# Changing a minibinder against a phosphoesterase

The target is a phosphoesterase from Lacipirellulaceae.

Target sequence: MRLGLISDTHGHEQLTRQAVRMLESLGVDALLHCGDIGSPEIVEMLAAWRPYYVFGNCDIDRQPLRDAIARWGGVCCEEFADLTLAGERVALLHSHDRQKFRQVIQSDSYALVCYGHTHTAAIDRHGETLVVNPGAIYRANPHSIGLVELPGLDAQIISL

Starting binder: GLKEKLEAQKKFFERWDKAFDKQKKKLEKTGNFSPEVEKDMAESGVNQLMNIYGKPFGPDDDLQKKLLAKVVNKESFKKAFPEFLKAVIEKHQ

The predicted pose of the binder on its target:
């Protein structure tokens, strides 16, 4: 499974369109959005992958986002998702709740933790857990997405 | 048309104002609110507003750049909005 990671789109359609073209060219099978979606238009643009979404701290008017996610066949996970993807346990959250983020990482219960918020791409390990921030679409230099192969847990950050 | 976009932005502000205060209180209660978080929340509102007017925007959009330069919180966004609205109306004439 080729898992795409995108985060911190903040309603920015032009930059998100560049990310969509990259996700298409990479042949991504599944997509996670790590929060700060920003607008329903972002949800429509990502619809081909029917992504799992979490909300970030800047997702303040959430009902239009929930409606768009449902309309376009995605999965609205509110602020946290506990997933099984290709037999691997995956946590998805934005990480603006610092206590929750610490608890998830320290639990040692996940093969993969995907997060956002910092606008800084990172690939780290905590024990056996791979911890990945794909970076941000909005207000980042460079703008980036993440790619994770499952189950092998090989992660890359891909600049746009 | 412009009349429909002006109606949409009015509805946007009514919802956004209340939702902003609710999210701020939630983040404050958990110790996760800061001036930088507040600025990011306000800038996300600017991006949503620009989408209502239907043009692609990015680093080079003059109206977006001018509004973002003034915005650090909800109050500065609301204060800067009348000048932005005037510019949008003039651009569509």
């Amino acid at each position: 499974m080729r898992l795409g990671l995108i985060s911190d789109t903040h309603g920015h359609e032009q930059l998100t369109r560049q990310a969509v073209r990259m996700l298409e060219s990479l042949g991504v099978d599944a997509l996670l959005h790590c929060g700060d979606i920003g607008s329903p238009e972002i949800v429509e643009m990502l619809a081909a992958w029917r992504p799992y979404y979490v909300f970030g701290n800047c997702d303040i008017d959430r009902q239009p986002l929930r409606d768009a996610i449902a309309r376009w066949g995605g999965v609205c996970c509110e602020e946290f998702a506990d997933l099984t993807l290709a037999g691997e346990r995956v946590a998805l959250l934005h990480s603006h709740d610092r206590q929750k983020f610490r608890q998830v990482i320290q639990s040692d219960s996940y093969a993969l933790v995907c997060y956002g918020h910092t606008h800084t791409a990172a690939i780290d390990r905590h024990g056996e857990t791979l911890v990945v921030n794909p970076g941000a679409i909005y207000r980042a230099n460079p703008h980036s997405i993440g790619l994770v192969e499952l189950p092998g847990l090989d992660a890359q950050i891909i600049s746009l | 048309g412009l009349k429909e976009k002006l109606e949409a932005q009015k509805k946007f502000f009514e919802r956004w104002d209340k939702a902003f205060d609710k999210q701020k209180k939630k983040l404050e209660k958990t110790g996760n609110f800061s001036p930088e978080v507040e600025k990011d929340m306000a800038e996300s509102g600017v991006n949503q507003l620009m989408n209502i007017y239907g043009k692609p925007f990015g680093p080079d959009d003059d109206l977006q750049k001018k509004l973002l330069a003034k915005v650090v919180n909800k109050e500065s966004f609301k204060k800067a909005f009348p000048e932005f609205l005037k510019a949008v109306i003039e651009k569509h004439q």

All structures and binding outcomes here are computed predictions, untested by experiment.

## N32D+I52K

Should N32D+I52K be avoided? No, it boosts predicted binding. The binder's loop residue N32 only grazes the target, whereas the negatively charged D32 forms a salt bridge with target R98. Position 52 has no steady contact before or after. The charge pair plausibly explains the gain, though neither change is tested alone. This variant becomes the template, the best design so far, on which new changes are made.

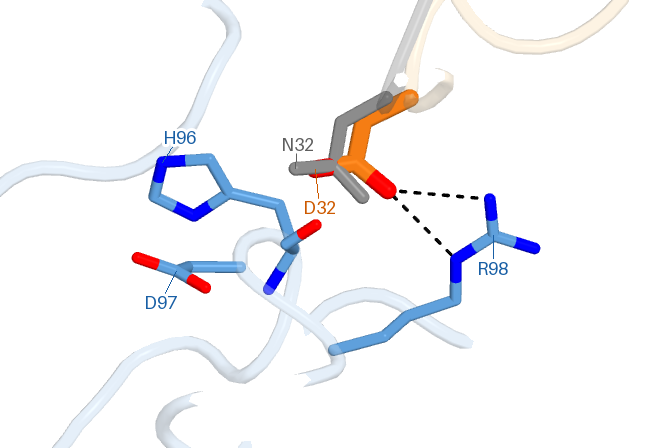
N32D beside target H96, D97 and R98, with the old side chain gray, the new one orange and target residues blue. The close-ups each come from a single predicted structure, whose polar contacts are dashed; only those that persist from model to model count as bonds in the text.

## Q23I+D40V+E43H+N47F

Does Q23I+D40V+E43H+N47F damage the interface? Yes, predicted binding suffers badly, and no reliable pose emerges. In the template, Q23 and N47 hydrogen-bond to the target backbone at N57 and H10 respectively, while binder D40 and E43 pair with target R139. The mostly hydrophobic replacements probably cannot supply these polar links.

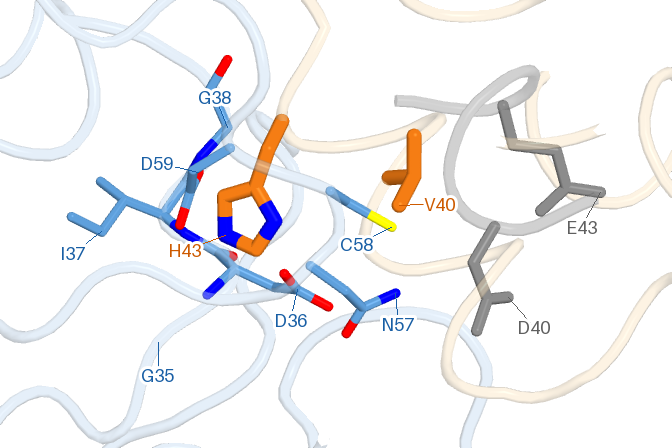
E43H and D40V, overlaid on the template's pose, with target G35 to G38 and N57 to D59.

## D32E+N47I

Is it true that D32E+N47I is expected to bind more poorly than the template? Yes, far more poorly, with no dependable placement. Glutamate keeps the charge that pairs binder position 32 with target R98, but isoleucine cannot reproduce the side-chain hydrogen bond to target H10. That makes N47I the likelier cause.

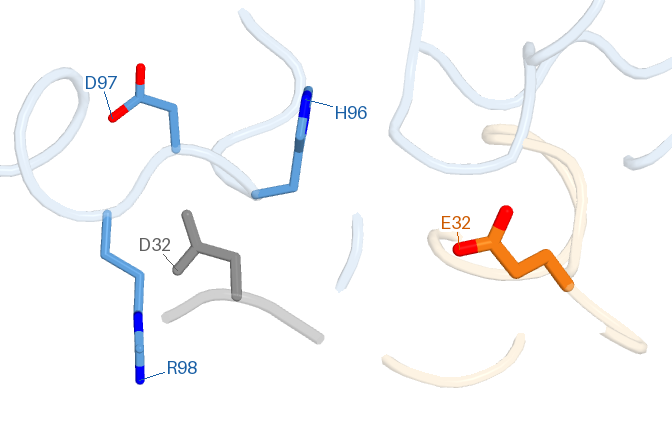
D32E, overlaid on the template's pose, with target H96, D97 and R98.

## F20Y+Q48S

Is F20Y+Q48S better, worse or the same as the template? Better, by prediction. In the binder's first helix, Y20 rests against target I60, which F20 only brushes. In the second, the shorter S48 gives up a hydrogen bond to the backbone of target G38, so that bond appears dispensable. Both changes enter the template.

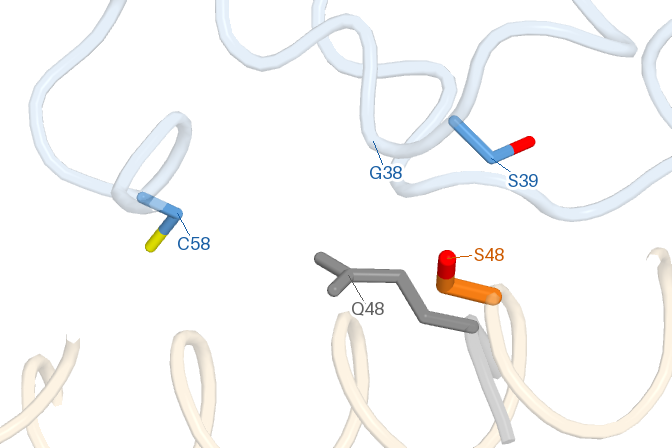
Q48S with target G38, S39 and C58.

## W16Y+E36Q+N47H+S48N

Is predicted binding diminished by W16Y+E36Q+N47H+S48N? Yes, greatly. Binder Y16 still meets target I60, Q36 gains contact with target R139, and position 48 stays marginal. However, binder H47 loses the hydrogen bond to target H10, and E43 stops packing against target Y138. These losses may outweigh the added contact.

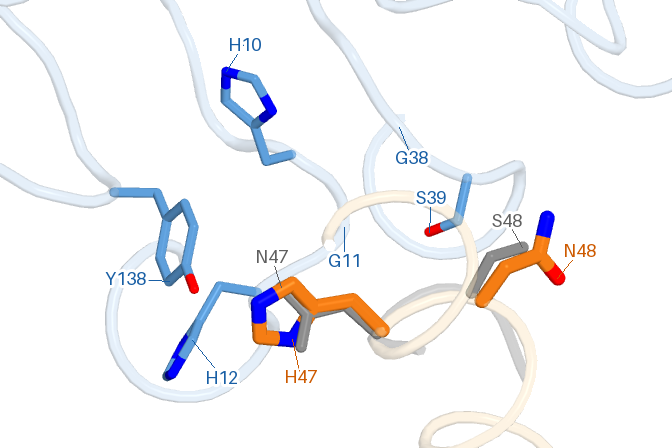
N47H and S48N with target H10 to H12, G38, S39 and Y138.

## A19V+E43I+S48Q+K52Y

Should A19V+E43I+S48Q+K52Y be avoided? Yes, predicted binding drops steeply, leaving the pose uncertain. E43I removes a hydrogen bond to target Y138, and valine may crowd the spot where the binder's small A19 meets target I60 and D61. Binder S48 and K52 have little contact to lose.

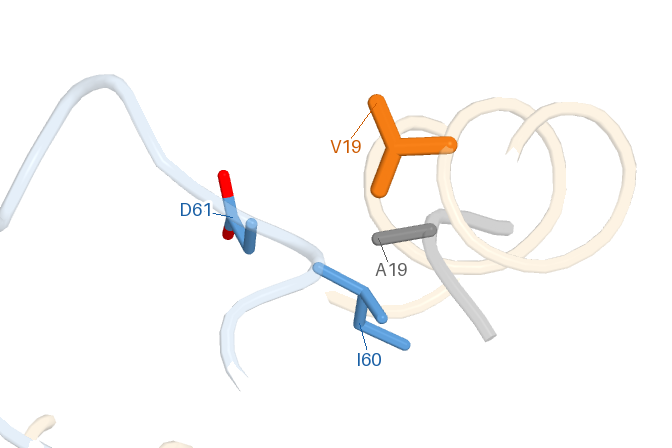
A19V with target I60 and D61.

## Y20W+V37I+M41Q+N47H

Does Y20W+V37I+M41Q+N47H harm the interface? Yes, modelled binding is much weaker, with no convincing complex. Binder Y20 and M41 both lie against target I60, so a larger ring and a polar amide could disturb that hydrophobic patch. Binder V37 is peripheral, but replacing N47 again puts its backbone bond at risk.

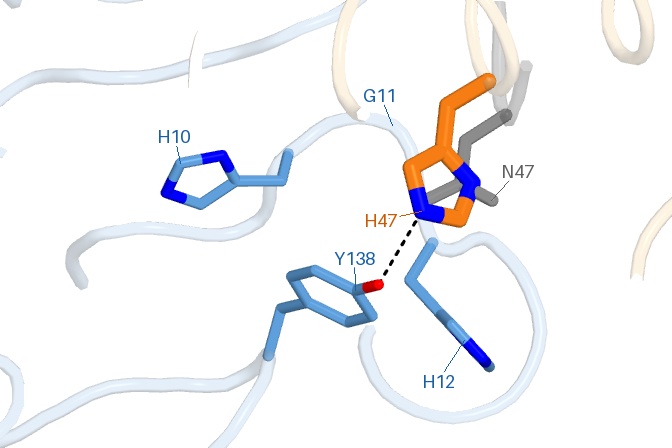
N47H with target H10, G11, H12 and Y138.

## Y20F+G45A

Is Y20F+G45A expected to bind more poorly than the template? No, predicted binding is comparable. Binder F20 makes only glancing contact with target I60, and position 45 has no steady contact as either residue. The tyrosine's closer packing therefore seems unnecessary. The template keeps Y20 and G45.

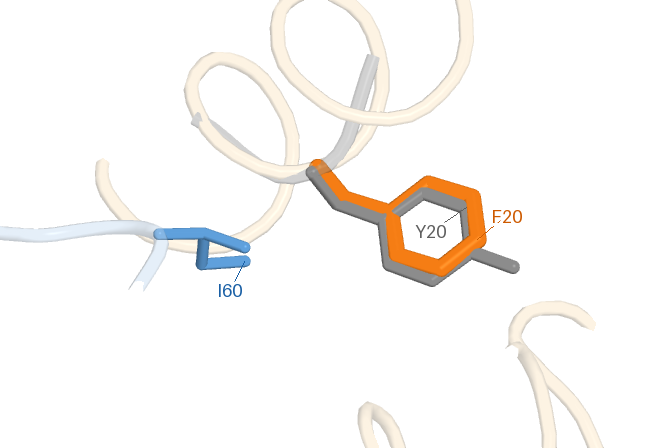
Y20F with target I60.

## W16F+K22E+K26E+K52I

Is W16F+K22E+K26E+K52I better, worse or the same? Far worse in the prediction, which cannot place it reliably. Binder K26 sits near target R62, a like charge, but forms a salt bridge with target E79. Reversing its charge may simply create a new repulsion. W16F also shrinks a ring covering target I60, while binder K22 and K52 offer little direct contact.

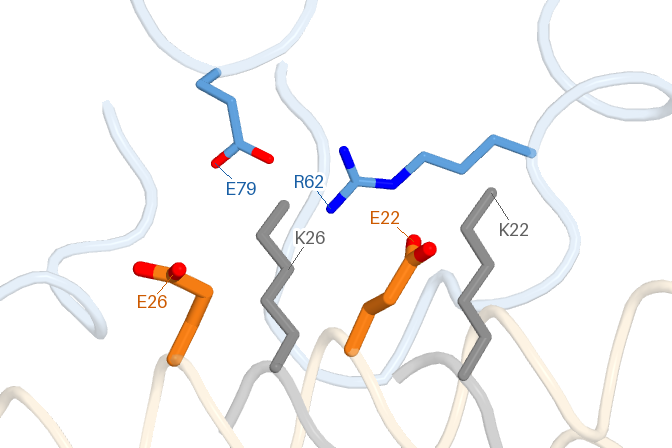
K26E and K22E with target R62 and E79.

## D32N+G54D

Is computed binding diminished by D32N+G54D? Yes, sharply. In this template D32 only skims target H96, while N32 lies against target H96 and D97 and bonds to the R98 backbone. Other contacts appear too, but binder D40 loses its packing with target H10, and E43 its hold on target Y138. Binder position 54 has no steady contact either way, so the contacts offer no clear explanation.

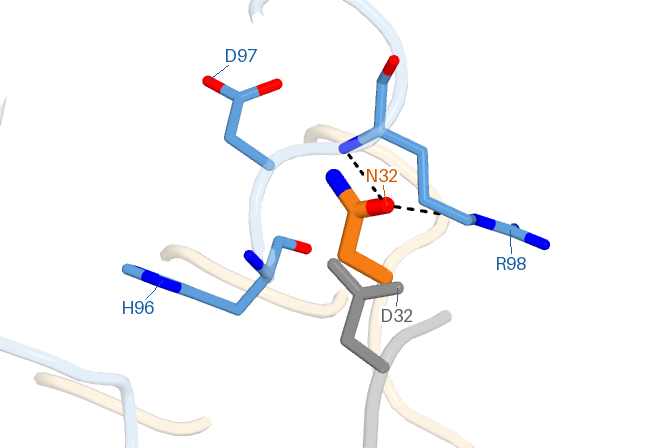
D32N with target H96, D97 and R98.

## Q23N+V37M+E43D+N47G

Should Q23N+V37M+E43D+N47G be avoided? Yes, predicted binding falls heavily, and no trustworthy pose remains. Q23N and E43D keep their chemistry but shorten their reach, perhaps too much to bond with target N57 and Y138. N47G removes the side chain that bonds to target H10, and V37M enlarges a marginal one.

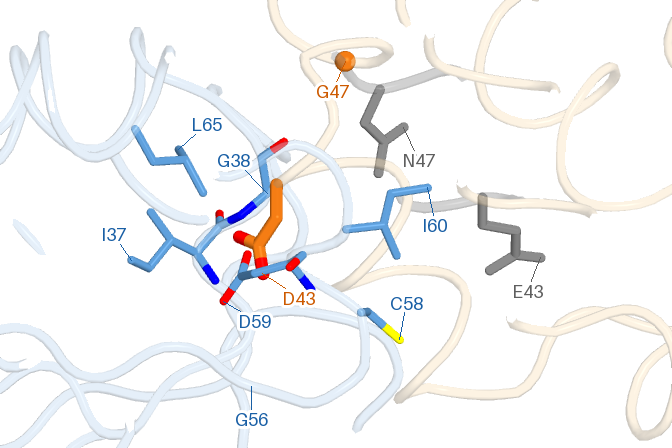
N47G and E43D, overlaid on the template's pose, with target residues including I37, G38, C58 and I60.

## A19W+Y20L+K26Q+N51K

Does A19W+Y20L+K26Q+N51K damage the interface? Yes, binding is expected to suffer severely, with the placement unresolved. Binder N51 hydrogen-bonds to target S39 and the G11 backbone, a fit that a long lysine is unlikely to match despite nearby acids. The other changes reshape the surface facing target I60 and remove the charge paired with target E79.

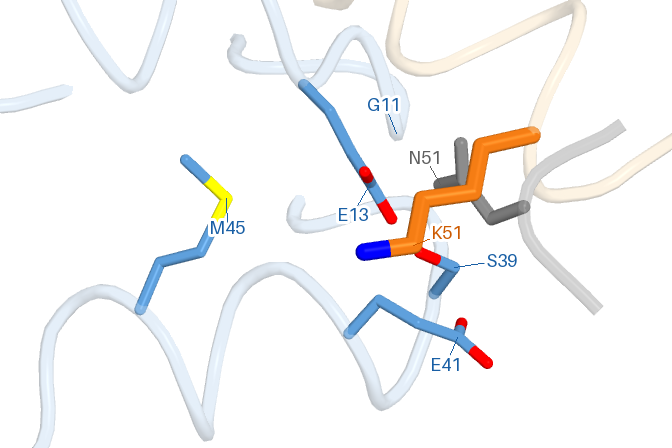
N51K, overlaid on the template's pose, with target G11, E13, S39, E41 and M45.

## Q23R+D40P+E43K+S48F

Is it true that Q23R+D40P+E43K+S48F has weaker predicted binding? Yes, much weaker, and its pose is unreliable. The binder loses two acids near target R139 and gains a lysine that could repel it. Proline may also distort the second helix, while binder R23 and F48 add bulk.

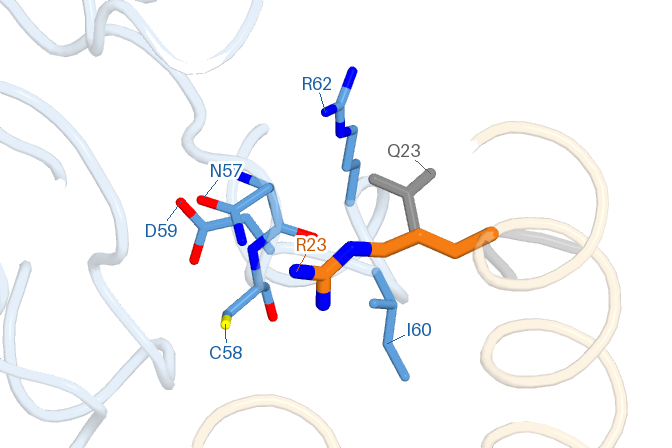
Q23R, overlaid on the template's pose, with target N57 to I60 and R62.

## Y20F+A42V+G45A+P59L

Is Y20F+A42V+G45A+P59L better, worse or the same? Predicted binding is better. Binder F20 loosens contact with target I60, A19 loses contact with target D61, and the other changed positions have no steady contact before or after. Since Y20F+G45A is neutral, the gain probably involves A42V, P59L or both. The contacts do not explain it, though an effect on the binder's own fold is possible. All four changes enter the template.

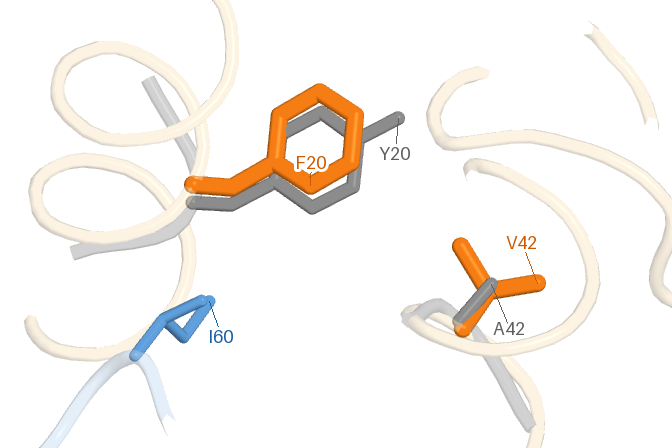
Y20F and A42V with target I60.

## F20A+K26L+D40P+D61N

Is modelled binding diminished by F20A+K26L+D40P+D61N? Yes, drastically, with no credible pose. K26L and D40P remove salt bridges to target E79 and R139, a plausible cause. F20 and the binder's own D61 hardly reach the target, although losing the ring could weaken packing within the binder.

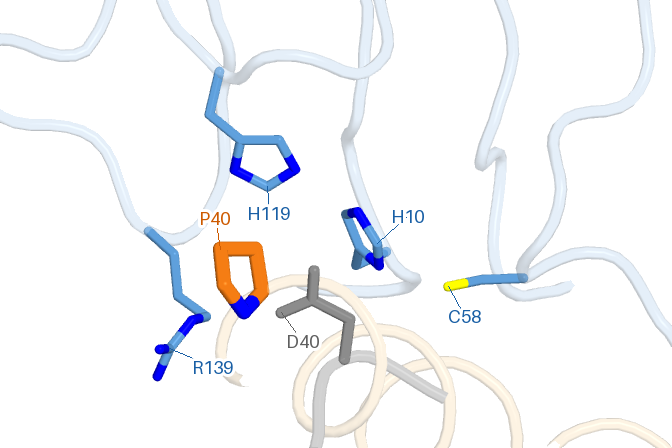
D40P, overlaid on the template's pose, with target H10, C58, H119 and R139.

## F20V+K55I

Should F20V+K55I be avoided? Yes, predicted binding plunges, and the placement becomes doubtful. The binder's loop residue K55 pairs with target E13, which isoleucine cannot do. Valine at binder position 20 is smaller than phenylalanine and less suited to a helix, so either change could contribute.

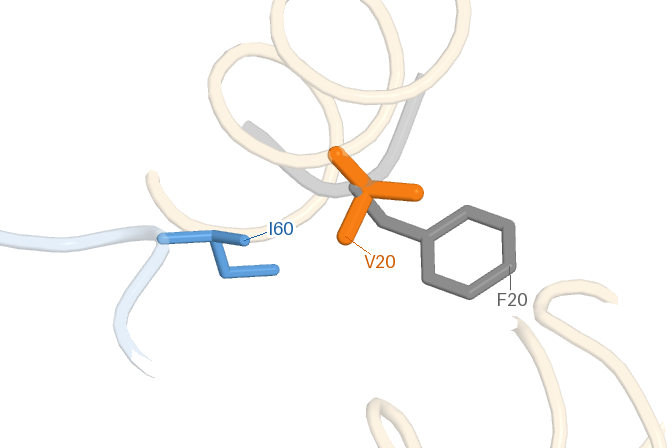
F20V with target I60.

## R15L+D40P

Does R15L+D40P harm the interface? Yes, computed binding suffers greatly. Binder R15 forms a salt bridge with target D61, whereas L15 has no steady contact. Binder P40 touches target C58 but gives up the contact with target H10 and the salt bridge to R139. Binder K39 also stops packing against that arginine. Losing charge pairs on both helices probably drives the decline.

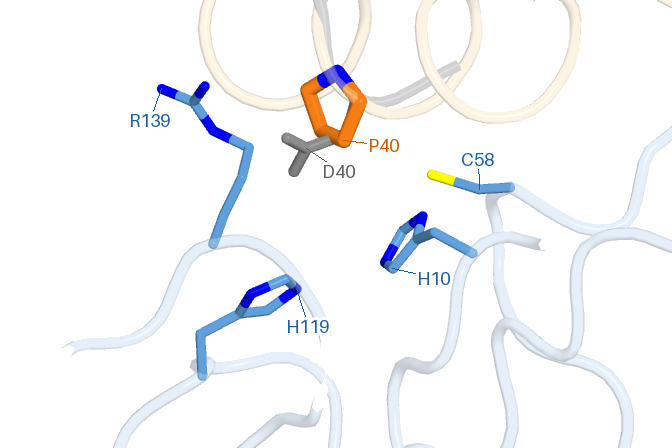
D40P with target H10, C58, H119 and R139.

## The resulting design and what the target favors

The best design carries N32D+A42V+G45A+Q48S+I52K+P59L. It has a confidently modelled interface and is predicted to bind far better than the starting binder.

Final sequence: GLKEKLEAQKKFFERWDKAFDKQKKKLEKTGDFSPEVEKDMVESAVNSLMNKYGKPFGLDDDLQKKLLAKVVNKESFKKAFPEFLKAVIEKHQ

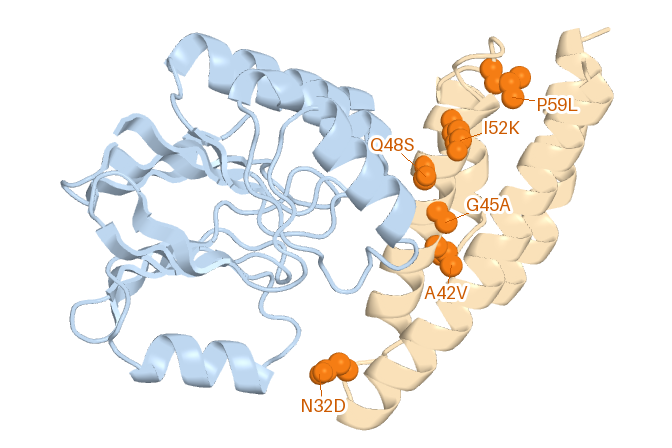
The final complex, with the target pale blue, the binder pale orange and side chains that differ from the start as orange spheres.

The predictions favor amide side chains that reach the target's loop backbones: binder Q23 to target N57, N47 to target H10, and N51 to target G11. Binder S44 adds a hydrogen bond to target H10. Around target I60, they favor a hydrophobic cover from binder W16, A19 and M41, with phenylalanine or tyrosine at position 20.

They also favor complementary charges. Binder D40 and E43 face target R139, with E43 also bonding to target Y138, and binder D32 can pair with target R98. Binder R15, K26 and K55 meet target D61, E79 and E13 respectively.

The predictions disfavor variants that replace binder N47, shorten its polar side chains at 23 and 43, strip the charges at 15, 26, 40, 43 or 55, or put proline at 40. Those changes always come with others, so their individual costs remain inferences. The favored variants keep this polar network and alter positions at its edge or away from the target.